# Reading a nanobody interface, one change at a time

Target, a DUF7793 domain-containing protein from an Anaerolineales bacterium: MPELTETSYGRIYQHDNGIIYIHVNDNVSLDLPDAIQIVADIRAFDSSGKARLLVVQGANNDMSFAAQTHLSKAKVLECFALVVQSRLQAEVAQFFVNLMKMFRSSFEMRIFYQLIPAETWLTQFHE
Starting binder, a nanobody: QVQLQESGGGLVQAGGSLRLSCAASGNISSNSIMGWYRQAPGKEREFVAAINSEGITDYADSVKGRFTISRDNAKNTVYLQMNSLKPEDTAVYYCASLNRGYWGQGTQVTVSS

Folding the sequences together gives this model.
């Protein structure tokens, strides 16, 4: 089993395939300190600056604009798959994709409704 | 918990204007993306417009240039200014808190030719 870290924002671990997984908690409001911690946690698992990240979205959560800005400018990822559970979550995620474009983020992001397609995309990203 | 209540709907002639309001109870102004959706009879609910906490907006292609979403965080209220209305804009309009999955009850907009 991968080593799992419990945090205020959720659970984070790195799988044997090299992908970092975050399962975001339900009912959280994330702010800039949380975003700083997320970036630091990713870097602790993968110091390359080109981590591949899979995030499973939790219910009823949000993130401040400052936190979103910090994540969009992060230099720790090459790709980021977000798994959402609803159409509204997908539309929230699309707002973040648009923000990434505004800030010319150094990583690519895609939105998925299911875990396996997200994992497949991340596994094949270097290819 | 958050409750969303729309107002400002009604009957208007094609080419006319309406302004919808969505009053929110509870704390939704800090981080929420707020939006407007609409549903015409026999059709699926569709996206109209959304606005984030910083005033960055997004619009469906069918309403760009005619509709304007705005928010007043001090009043915990979101607005949809609808100009140059067309009969195909006829629908029940719903306010939503996208992050939290909350919906208002809807307000009817009817545009007559």
């Amino acid at each position: 089993m991968p080593e799992l870290t419990e945090t205020s924002y959720g659970r984070i671990y790195q799988h044997d395939n090299g992908i970092i997984y975050i399962h975001v908690n339900d009912n959280v409001s994330l702010d800039l300190p949380d975003a700083i911690q997320i970036v630091a946690d990713i870097r602790a698992f993968d110091s390359s600056g080109k981590a591949r990240l899979l995030v499973v979205q939790g219910a009823n959560n949000d993130m401040s604009f400052a936190a979103q800005t910090h994540l969009s400018k992060a230099k720790v990822l090459e790709c980021f798959a977000l798994v959402v559970q609803s159409r509204l979550q997908a539309e929230v995620a699309q707002f973040f994709v648009n923000l990434m474009k505004m800030f010319r983020s150094s990583f690519e992001m895609r939105i998925f409704y299911q875990l396996i397609p997200a994992e497949t995309w991340l596994t094949q990203f270097h290819e | 918990q958050v409750q969303l209540q729309e107002s400002g709907g009604g009957l208007v002639q094609a080419g006319g204007s309406l302004r919808l309001s969505c009053a929110a109870s509870g704390n939704i102004s800090s981080n929420s993306i707020m939006g407007w959706y609409r549903q015409a009879p026999g059709k699926e609910r569709e996206f109209v417009a959304a606005i984030n906490s910083e005033g960055i907006t997004d619009y469906a292609d069918s309403v760009k240039g005619r509709f304007t979403i705005s928010r007043d965080n001090a009043k915990n209220t979101v607005y949809l200014q609808m100009n140059s209305l067309k009969p195909e804009d006829t629908a029940v309009y719903y306010c939503a808190s996208l992050n939290r999955g909350y919906w208002g009850q809807g307000t009817q907009v009817t545009v007559s030719s």

Residues are numbered sequentially along each chain. Nothing here has been measured: every structure, contact and verdict on binding comes from computation, and whether any of these designs really binds is unknown.

The nanobody faces a patch made of helix and loop. The helical part offers the target's Phe65, Leu88, Val92 and Phe95, a greasy surface with the acidic Glu91 among them. The loop part is polar, with the target's Ser29, Asn60, Asn61, Asp62 and Ser64, plus Met63.

At the start, the binder's first loop places Asn31 on the target's Asp62 and Ile33 on Val92 and Phe95. The second loop, from Ala50 to Asp58, lies mostly over Phe95 and Phe65. In the third loop, Leu98 touches Leu88, Asn99 reaches Asp62 and Val92, and Arg100 forms a salt bridge with Asp62. The framework residues Tyr37, Phe47 and Trp103 add contacts to Leu88 and Glu91.

Each round tries its change on the current lead, the best design so far.

## 1. Serine 32 to arginine

Q: Ser32 sits in the binder's first loop, beside Asn31, and has no lasting contact with the target. What happens when it becomes arginine?

A: The change is predicted to weaken binding sharply, so the current lead stays as it was. The model finds no dependable placement for the variant, so there are no new contacts to read. A likely reason is that a long, charged side chain is hard to fit where a small one sat.

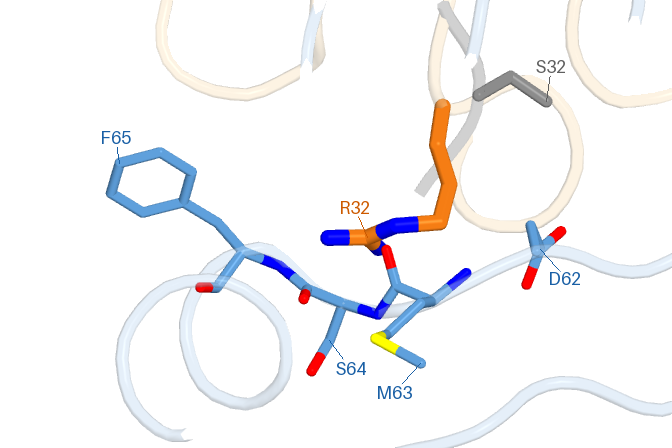
Close-up of serine 32 to arginine, laid onto the earlier pose, with the old side chain gray, the new one orange and the target's Asp62, Met63, Ser64 and Phe65 blue. Only one of the repeated predictions is pictured each time, with dashes for its possible hydrogen bonds; only those that persist from model to model count as bonds in the text.

## 2. Isoleucine 33 to valine

Q: Ile33, also in the first loop, rests against the target's Val92 and Phe95. How does the slightly smaller valine compare?

A: Predicted affinity is higher, and this design becomes the current lead. Val33 keeps both contacts, and the binder's Leu98 now also touches Val92. Perhaps the shorter side chain allows a better fit while staying greasy, though the contacts change little.

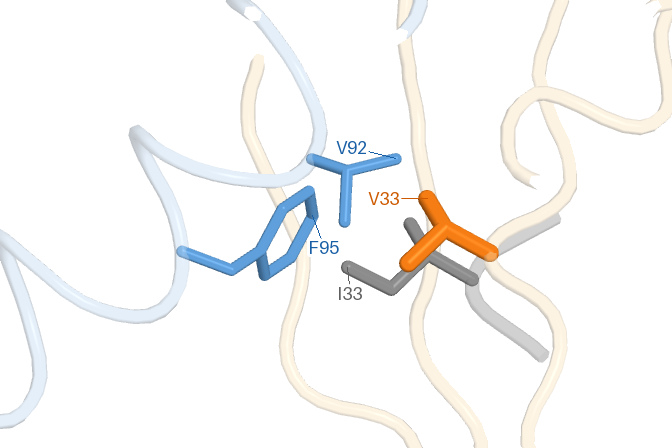
Close-up of isoleucine 33 to valine, with the target's Val92 and Phe95.

## 3. Aspartate 58 to serine

Q: Asp58, at the end of the second loop, touches the target's Phe95 and lies near Glu91, which carries the same negative charge. What does an uncharged serine do here?

A: Predicted affinity is about the same, and the current lead is kept. Ser58 still touches Phe95, while the binder's Leu98 loses its contact with Glu91. Relief from the like charges may be offset by that loss, but the contacts do not settle it.

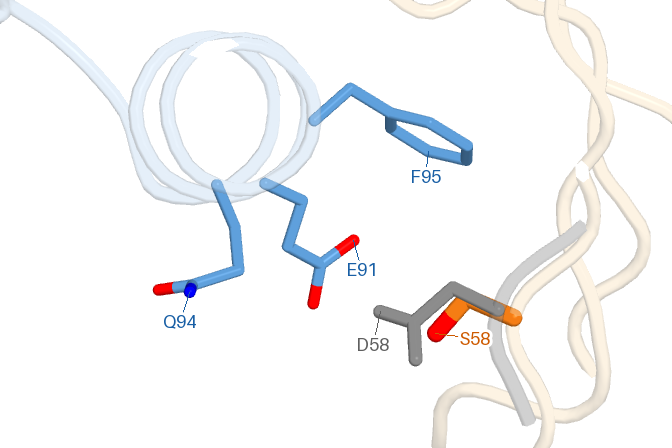
Close-up of aspartate 58 to serine, with the target's Glu91, Gln94 and Phe95.

## 4. Asparagine 31 to methionine

Q: Asn31 hydrogen-bonds to the target's Asp62 and lies against Asp62, Met63 and Ser64. Can methionine, greasy and flexible, take its place?

A: This is expected to reduce affinity severely, and the current lead does not change. Met31 has only a marginal contact with Asp62. The binder's Ser32 and Asn99 gain hydrogen bonds to Asp62, but Ser29 loses its own, and Leu98 no longer touches Val92. Methionine probably suits this polar corner poorly because it cannot replace asparagine's hydrogen bond.

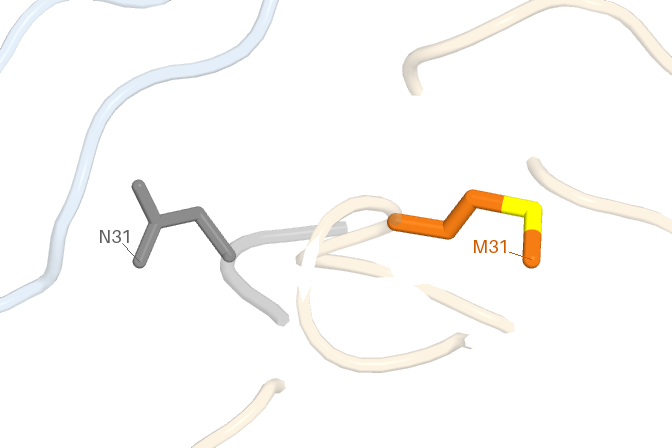
Close-up of asparagine 31 to methionine, with the earlier binder laid onto the new pose and no target residue close enough to be drawn.

## 5. Leucine 98 to valine

Q: Leu98, in the third loop, touches the target's Leu88, Glu91 and Val92. What follows from trimming it to valine?

A: The trim is computed to be strongly unfavorable, and the current lead stands. No trustworthy pose emerges, so the fate of those three contacts cannot be read. Valine is still greasy but smaller, which suggests that leucine's size matters here.

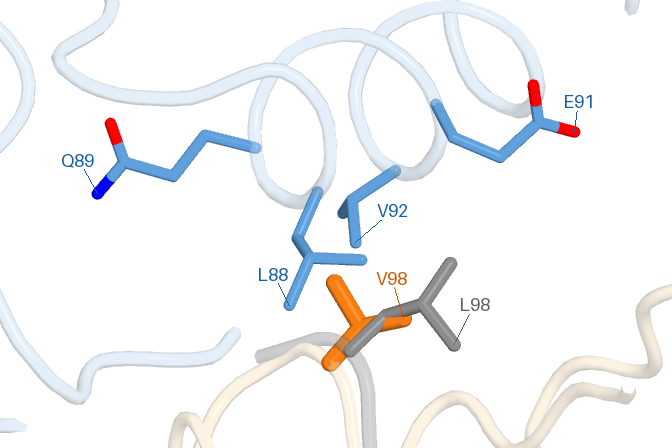
Close-up of leucine 98 to valine, laid onto the earlier pose, with the target's Leu88, Gln89, Glu91 and Val92.

## 6. Arginine 100 to histidine

Q: Arg100, in the third loop, forms a salt bridge with the target's Asp62, hydrogen-bonds to the backbone of Asn60 and lies against that residue. Would histidine serve as well?

A: Predicted affinity is much lower, and the design is not carried forward. The variant's position on the target is left uncertain. Histidine is shorter and usually carries less positive charge, so it is probably a weaker partner for Asp62.

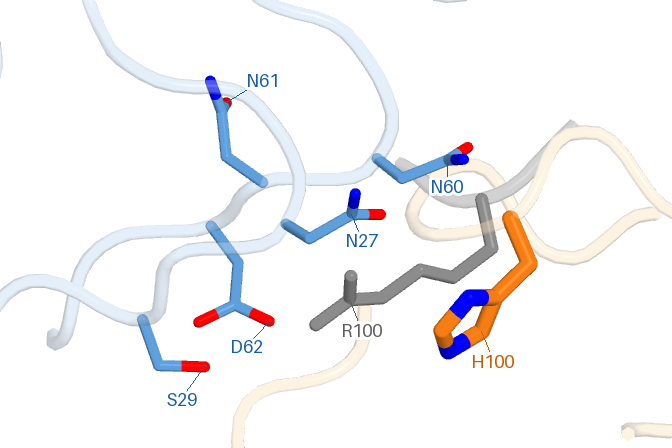
Close-up of arginine 100 to histidine, laid onto the earlier pose, with the target's Asn27, Ser29, Asn60, Asn61 and Asp62.

## 7. Glycine 101 to glutamate

Q: Gly101, next along the third loop, has no side chain and only grazes the target's Leu88. What does glutamate do in its place?

A: The change is predicted to strengthen binding, and it gives the new current lead. Glu101 hydrogen-bonds to the target's Ser86 and lies against Leu88. The likely gain is a polar side chain that can reach Ser86, where glycine had nothing to offer.

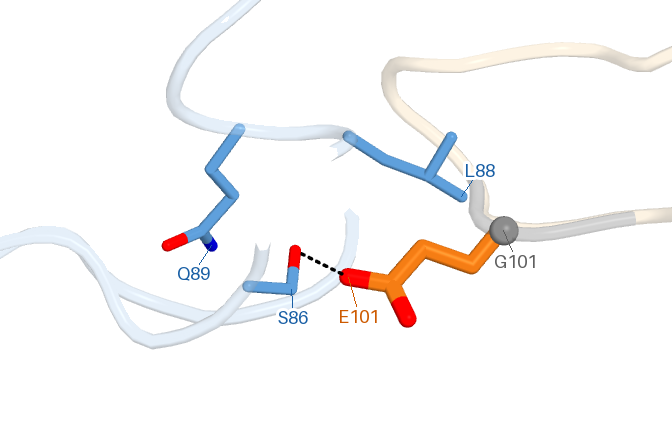
Close-up of glycine 101 to glutamate, with the target's Ser86, Leu88 and Gln89.

## 8. Asparagine 99 to aspartate

Q: Asn99 hydrogen-bonds to the backbone of the target's Asn61 and touches Asp62 and Val92. Aspartate is nearly the same size but negatively charged. Does the difference matter?

A: It is expected to reduce affinity drastically, leaving the current lead in place. Asp99 keeps no lasting contact with the target, and the binder's Asp58 also loses Phe95. Repulsion between the new negative charge and the target's Asp62 is a plausible cause.

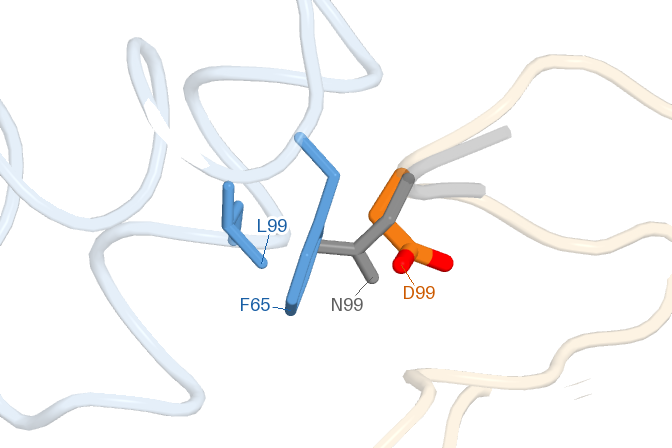
Close-up of asparagine 99 to aspartate, with the earlier binder laid onto the new pose and the target's Phe65 and Leu99.

## 9. Isoleucine 56 to methionine, with asparagine 99 to glutamine

Q: Two changes arrive together. Ile56, in the second loop, touches the target's Phe65 and Phe95; Asn99 has the contacts described in round 8. How does the pair fare?

A: Together they are computed to be favorable, and the double variant becomes the current lead. Met56 keeps both phenylalanines. Gln99 still touches Asp62 and Val92 but gives up the hydrogen bond to Asn61. The binder's Ala50 and Asp58 now touch Glu91. Both new side chains keep the general character of the old ones, but nothing here shows which change helps.

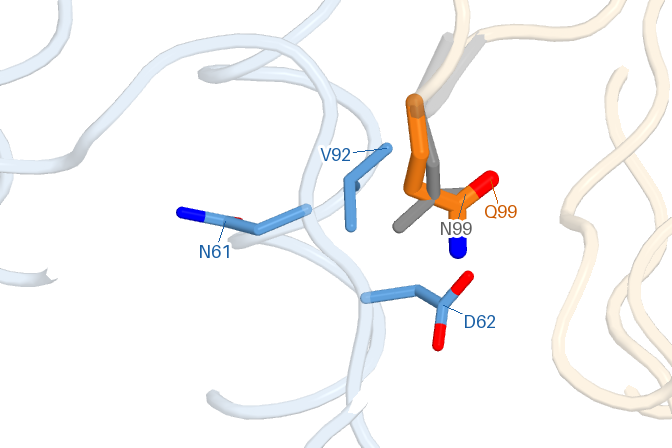
Close-up of asparagine 99 to glutamine, with the target's Asn61, Asp62 and Val92.

## 10. Glutamate 101 to arginine

Q: Glu101 hydrogen-bonds to the target's Ser86 and touches Leu88. What if its charge is reversed with arginine?

A: Binding is predicted to weaken greatly, and the current lead remains. The modelled complex is too uncertain to show what Arg101 would touch. Being long and polar is evidently not enough at this position; the reversed charge or the added bulk may be at fault.

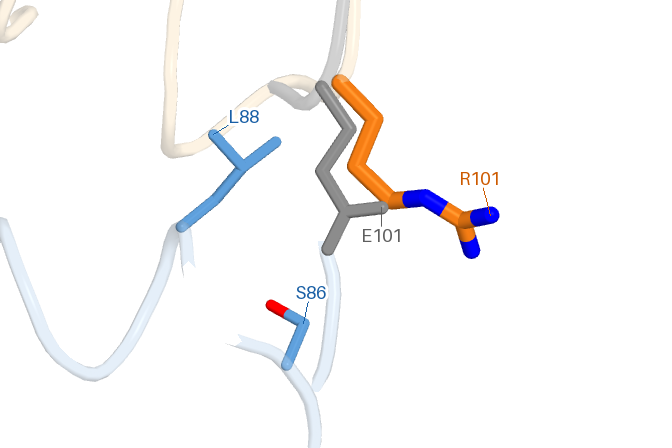
Close-up of glutamate 101 to arginine, laid onto the earlier pose, with the target's Ser86 and Leu88.

## 11. Asparagine 31 to glutamine, with threonine 57 to leucine

Q: Asn31 still holds its hydrogen bond to the target's Asp62 and its contacts with Asp62, Met63 and Ser64. Thr57, in the second loop, just grazes Phe95. What do these two changes do together?

A: Predicted affinity is lower, so the pair is dropped. Gln31 touches Asp62 and Ser64 but loses the hydrogen bond and Met63, while Leu57 still only grazes Phe95. Elsewhere, the binder's Met56 leaves Phe65 and Arg100 no longer rests on Asn60. The lost hydrogen bond may contribute, but the two changes are not separated.

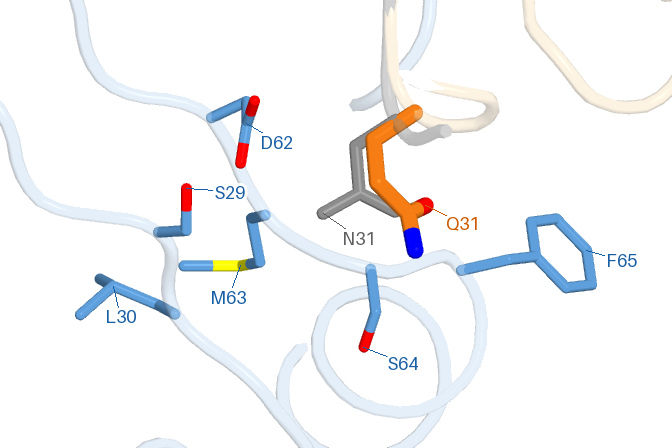
Close-up of asparagine 31 to glutamine, with the target's Ser29, Leu30, Asp62, Met63, Ser64 and Phe65.

## 12. Isoleucine 51 to glutamate

Q: Ile51, in the second loop, makes only slight contact with the target's Phe95. What does a charged glutamate do there?

A: The swap is computed to be roughly neutral, and the current lead is retained. Glu51 makes the same slight contact. The binder's Asn31 gains a hydrogen bond to the target's Ser29, while Ala50 loses Glu91 and Met56 loses Phe65. A side chain this marginal to the interface probably has little influence on it.

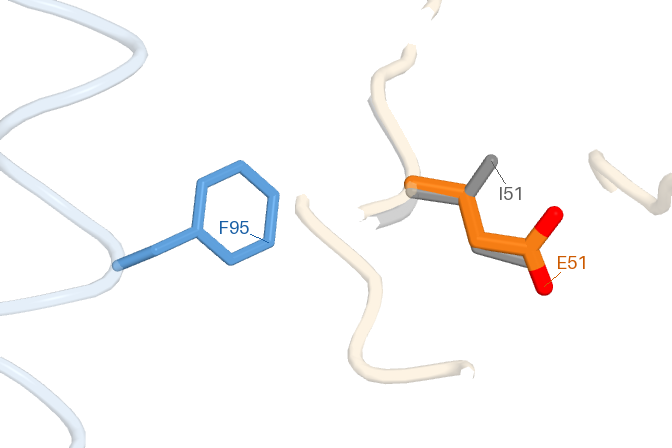
Close-up of isoleucine 51 to glutamate, with the target's Phe95.

## 13. Serine 29 to asparagine

Q: The binder's own Ser29, in the first loop, hydrogen-bonds to the target's Asp62. Does the larger asparagine change the picture?

A: Hardly: predicted affinity is about the same, and the current lead holds. Asn29 keeps the hydrogen bond to Asp62. Both side chains are polar and uncharged, which probably explains why one can stand in for the other.

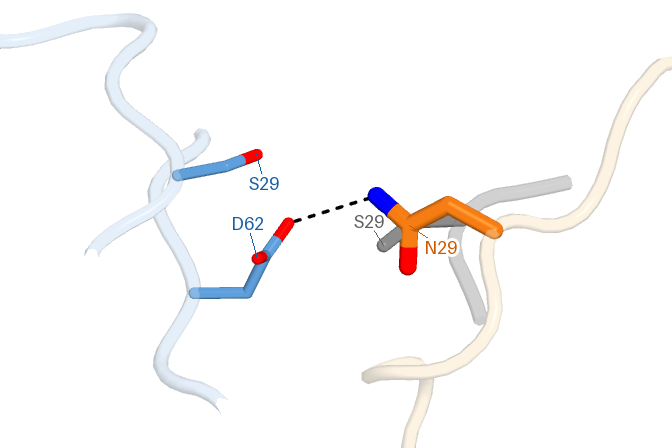
Close-up of serine 29 to asparagine, with the target's Ser29 and Asp62.

## 14. Leucine 98 to lysine

Q: Leu98 touches the target's Leu88, Glu91 and Val92. Lysine is long and positively charged, and Glu91 is negative. How does the exchange turn out?

A: It is expected to reduce affinity severely, and the design is set aside. The model cannot place the variant with any certainty. Any attraction to Glu91 does not rescue it, perhaps because a charged group sits poorly beside Leu88 and Val92.

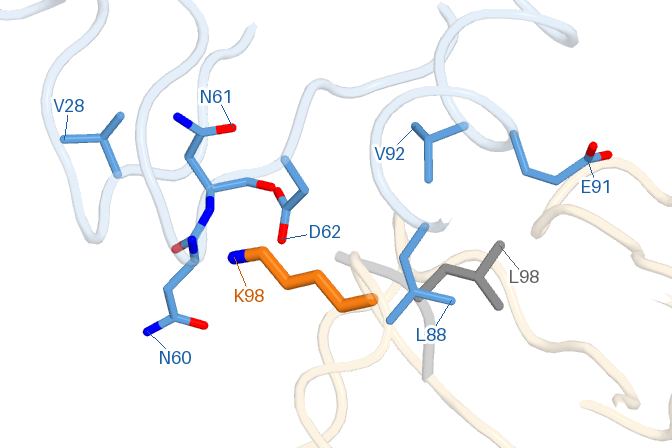
Close-up of leucine 98 to lysine, laid onto the earlier pose, with the target's Val28, Asn60, Asn61, Asp62, Leu88, Glu91 and Val92.

## 15. Asparagine 52 to arginine

Q: Asn52, in the second loop, touches the target's Phe95. Would a longer arginine improve on it?

A: Arginine here is computed to be highly unfavorable, so the current lead stays. Yet Arg52 touches both Phe65 and Phe95 and hydrogen-bonds to the target's Gln68. Meanwhile the binder's Ala50 loses Glu91 and Met56 loses Phe65. Those same two losses came with a neutral result in round 12, so the contacts do not explain the size of this drop.

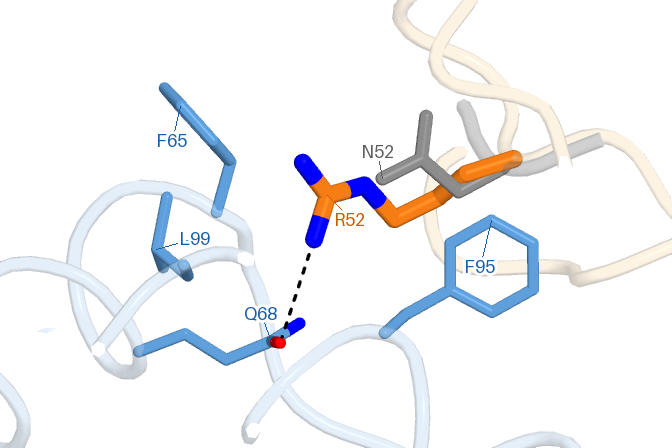
Close-up of asparagine 52 to arginine, with the target's Phe65, Gln68, Phe95 and Leu99.

## 16. Threonine 57 to valine

Q: Thr57 only grazes the target's Phe95. What does valine, similar in size but greasier, do here?

A: No real shift in predicted affinity appears, and the current lead is unchanged. Val57 grazes Phe95 just as threonine did. With so little contact, the loss of polarity probably counts for little.

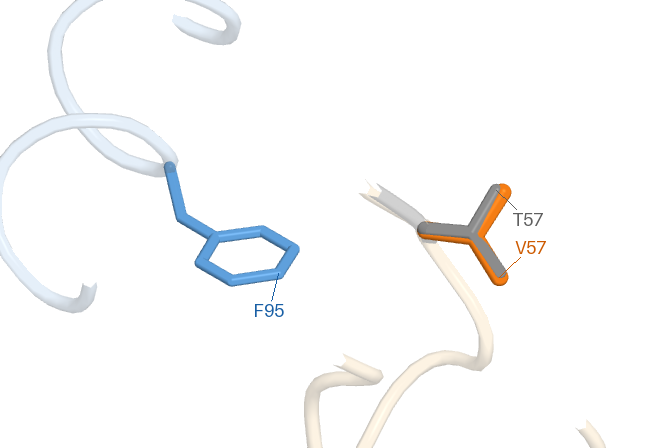
Close-up of threonine 57 to valine, with the target's Phe95.

## 17. Isoleucine 51 to leucine

Q: Ile51 has its slight contact with the target's Phe95. Does leucine, equally greasy but differently branched, alter binding?

A: It is predicted neither to strengthen nor to weaken binding noticeably, and the current lead is kept. Leu51 has the same slight contact, though the binder's Met56 loses Phe65. As with glutamate in round 12, the position seems too marginal to matter much.

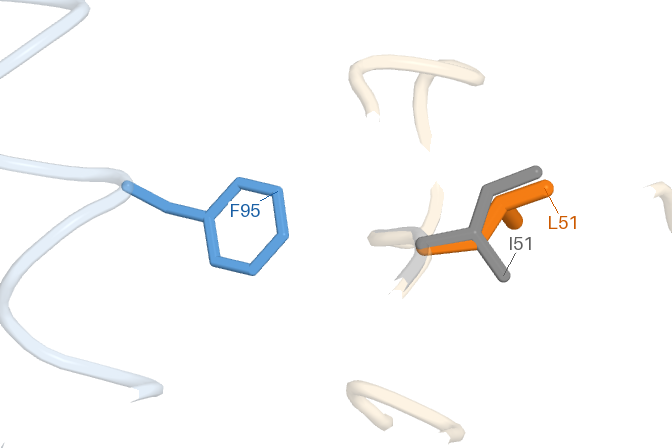
Close-up of isoleucine 51 to leucine, with the target's Phe95.

## 18. Glutamine 99 to threonine, with arginine 100 to leucine

Q: Gln99 touches the target's Asp62 and Val92. Arg100 holds the salt bridge with Asp62, hydrogen-bonds to Asn60 and its backbone, and rests on Asn60. What happens when both are replaced?

A: The pair is predicted to weaken binding very strongly, and the current lead stands. Thr99 touches only Asp62, and Leu100 merely grazes Asn60. The binder's Ala50 and Asp58 also lose Glu91. Leucine has no charge to pair with Asp62, a likely part of the loss, but the shares of the two changes cannot be told apart.

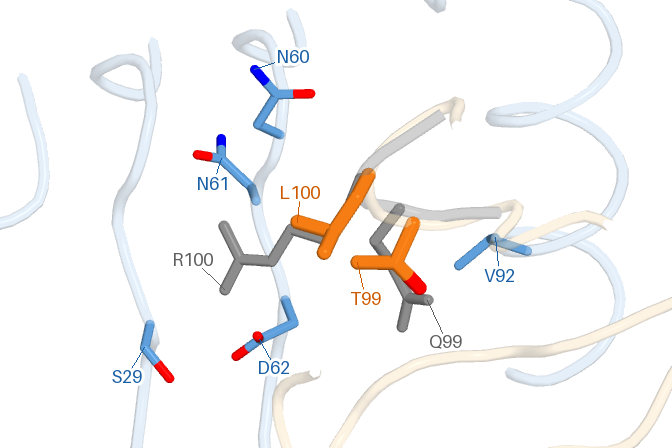
Close-up of glutamine 99 to threonine and arginine 100 to leucine, with the target's Ser29, Asn60, Asn61, Asp62 and Val92.

## The design that stands at the end

The lead from round 9 is the overall best. It differs from the start by valine 33, methionine 56, glutamine 99 and glutamate 101, and its predicted affinity is far higher than the starting design's.

Final binder: QVQLQESGGGLVQAGGSLRLSCAASGNISSNSVMGWYRQAPGKEREFVAAINSEGMTDYADSVKGRFTISRDNAKNTVYLQMNSLKPEDTAVYYCASLQREYWGQGTQVTVSS

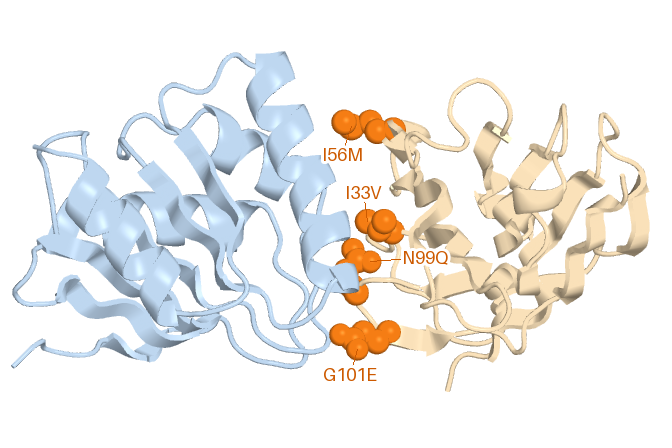
The whole final complex, with the target pale blue, the binder pale orange and the side chains that differ from the start shown as orange spheres.

## What this target wants from a binder

The predictions favor a binder that matches the two halves of the site. Around the target's Asp62 they favor polar groups and a positive charge. Arg100 is the clearest case: histidine fails there alone, and leucine fails alongside a second change. Asn31 should stay small and polar, since methionine does badly; glutamine is less certain, having been tried only with another change. Position 99 favors a neutral polar side chain and should avoid aspartate. Glutamine is in the best design, but its own share of the gain is unknown.

Against the target's Leu88, Val92 and Phe95, the predictions favor greasy side chains of the proper size. Position 98 wants leucine, not the smaller valine or the charged lysine, while position 33 prefers valine to isoleucine. Methionine at 56 suits Phe65 and Phe95, though it was tested only together with glutamine 99. At 101, glutamate is favored over both glycine and arginine, probably through its reach to Ser86.

Arginine is best avoided at 32 and 52, even though at 52 it gains contacts. Positions 29, 51, 57 and 58 tolerate the single changes tried, so they offer freedom but little predicted gain so far.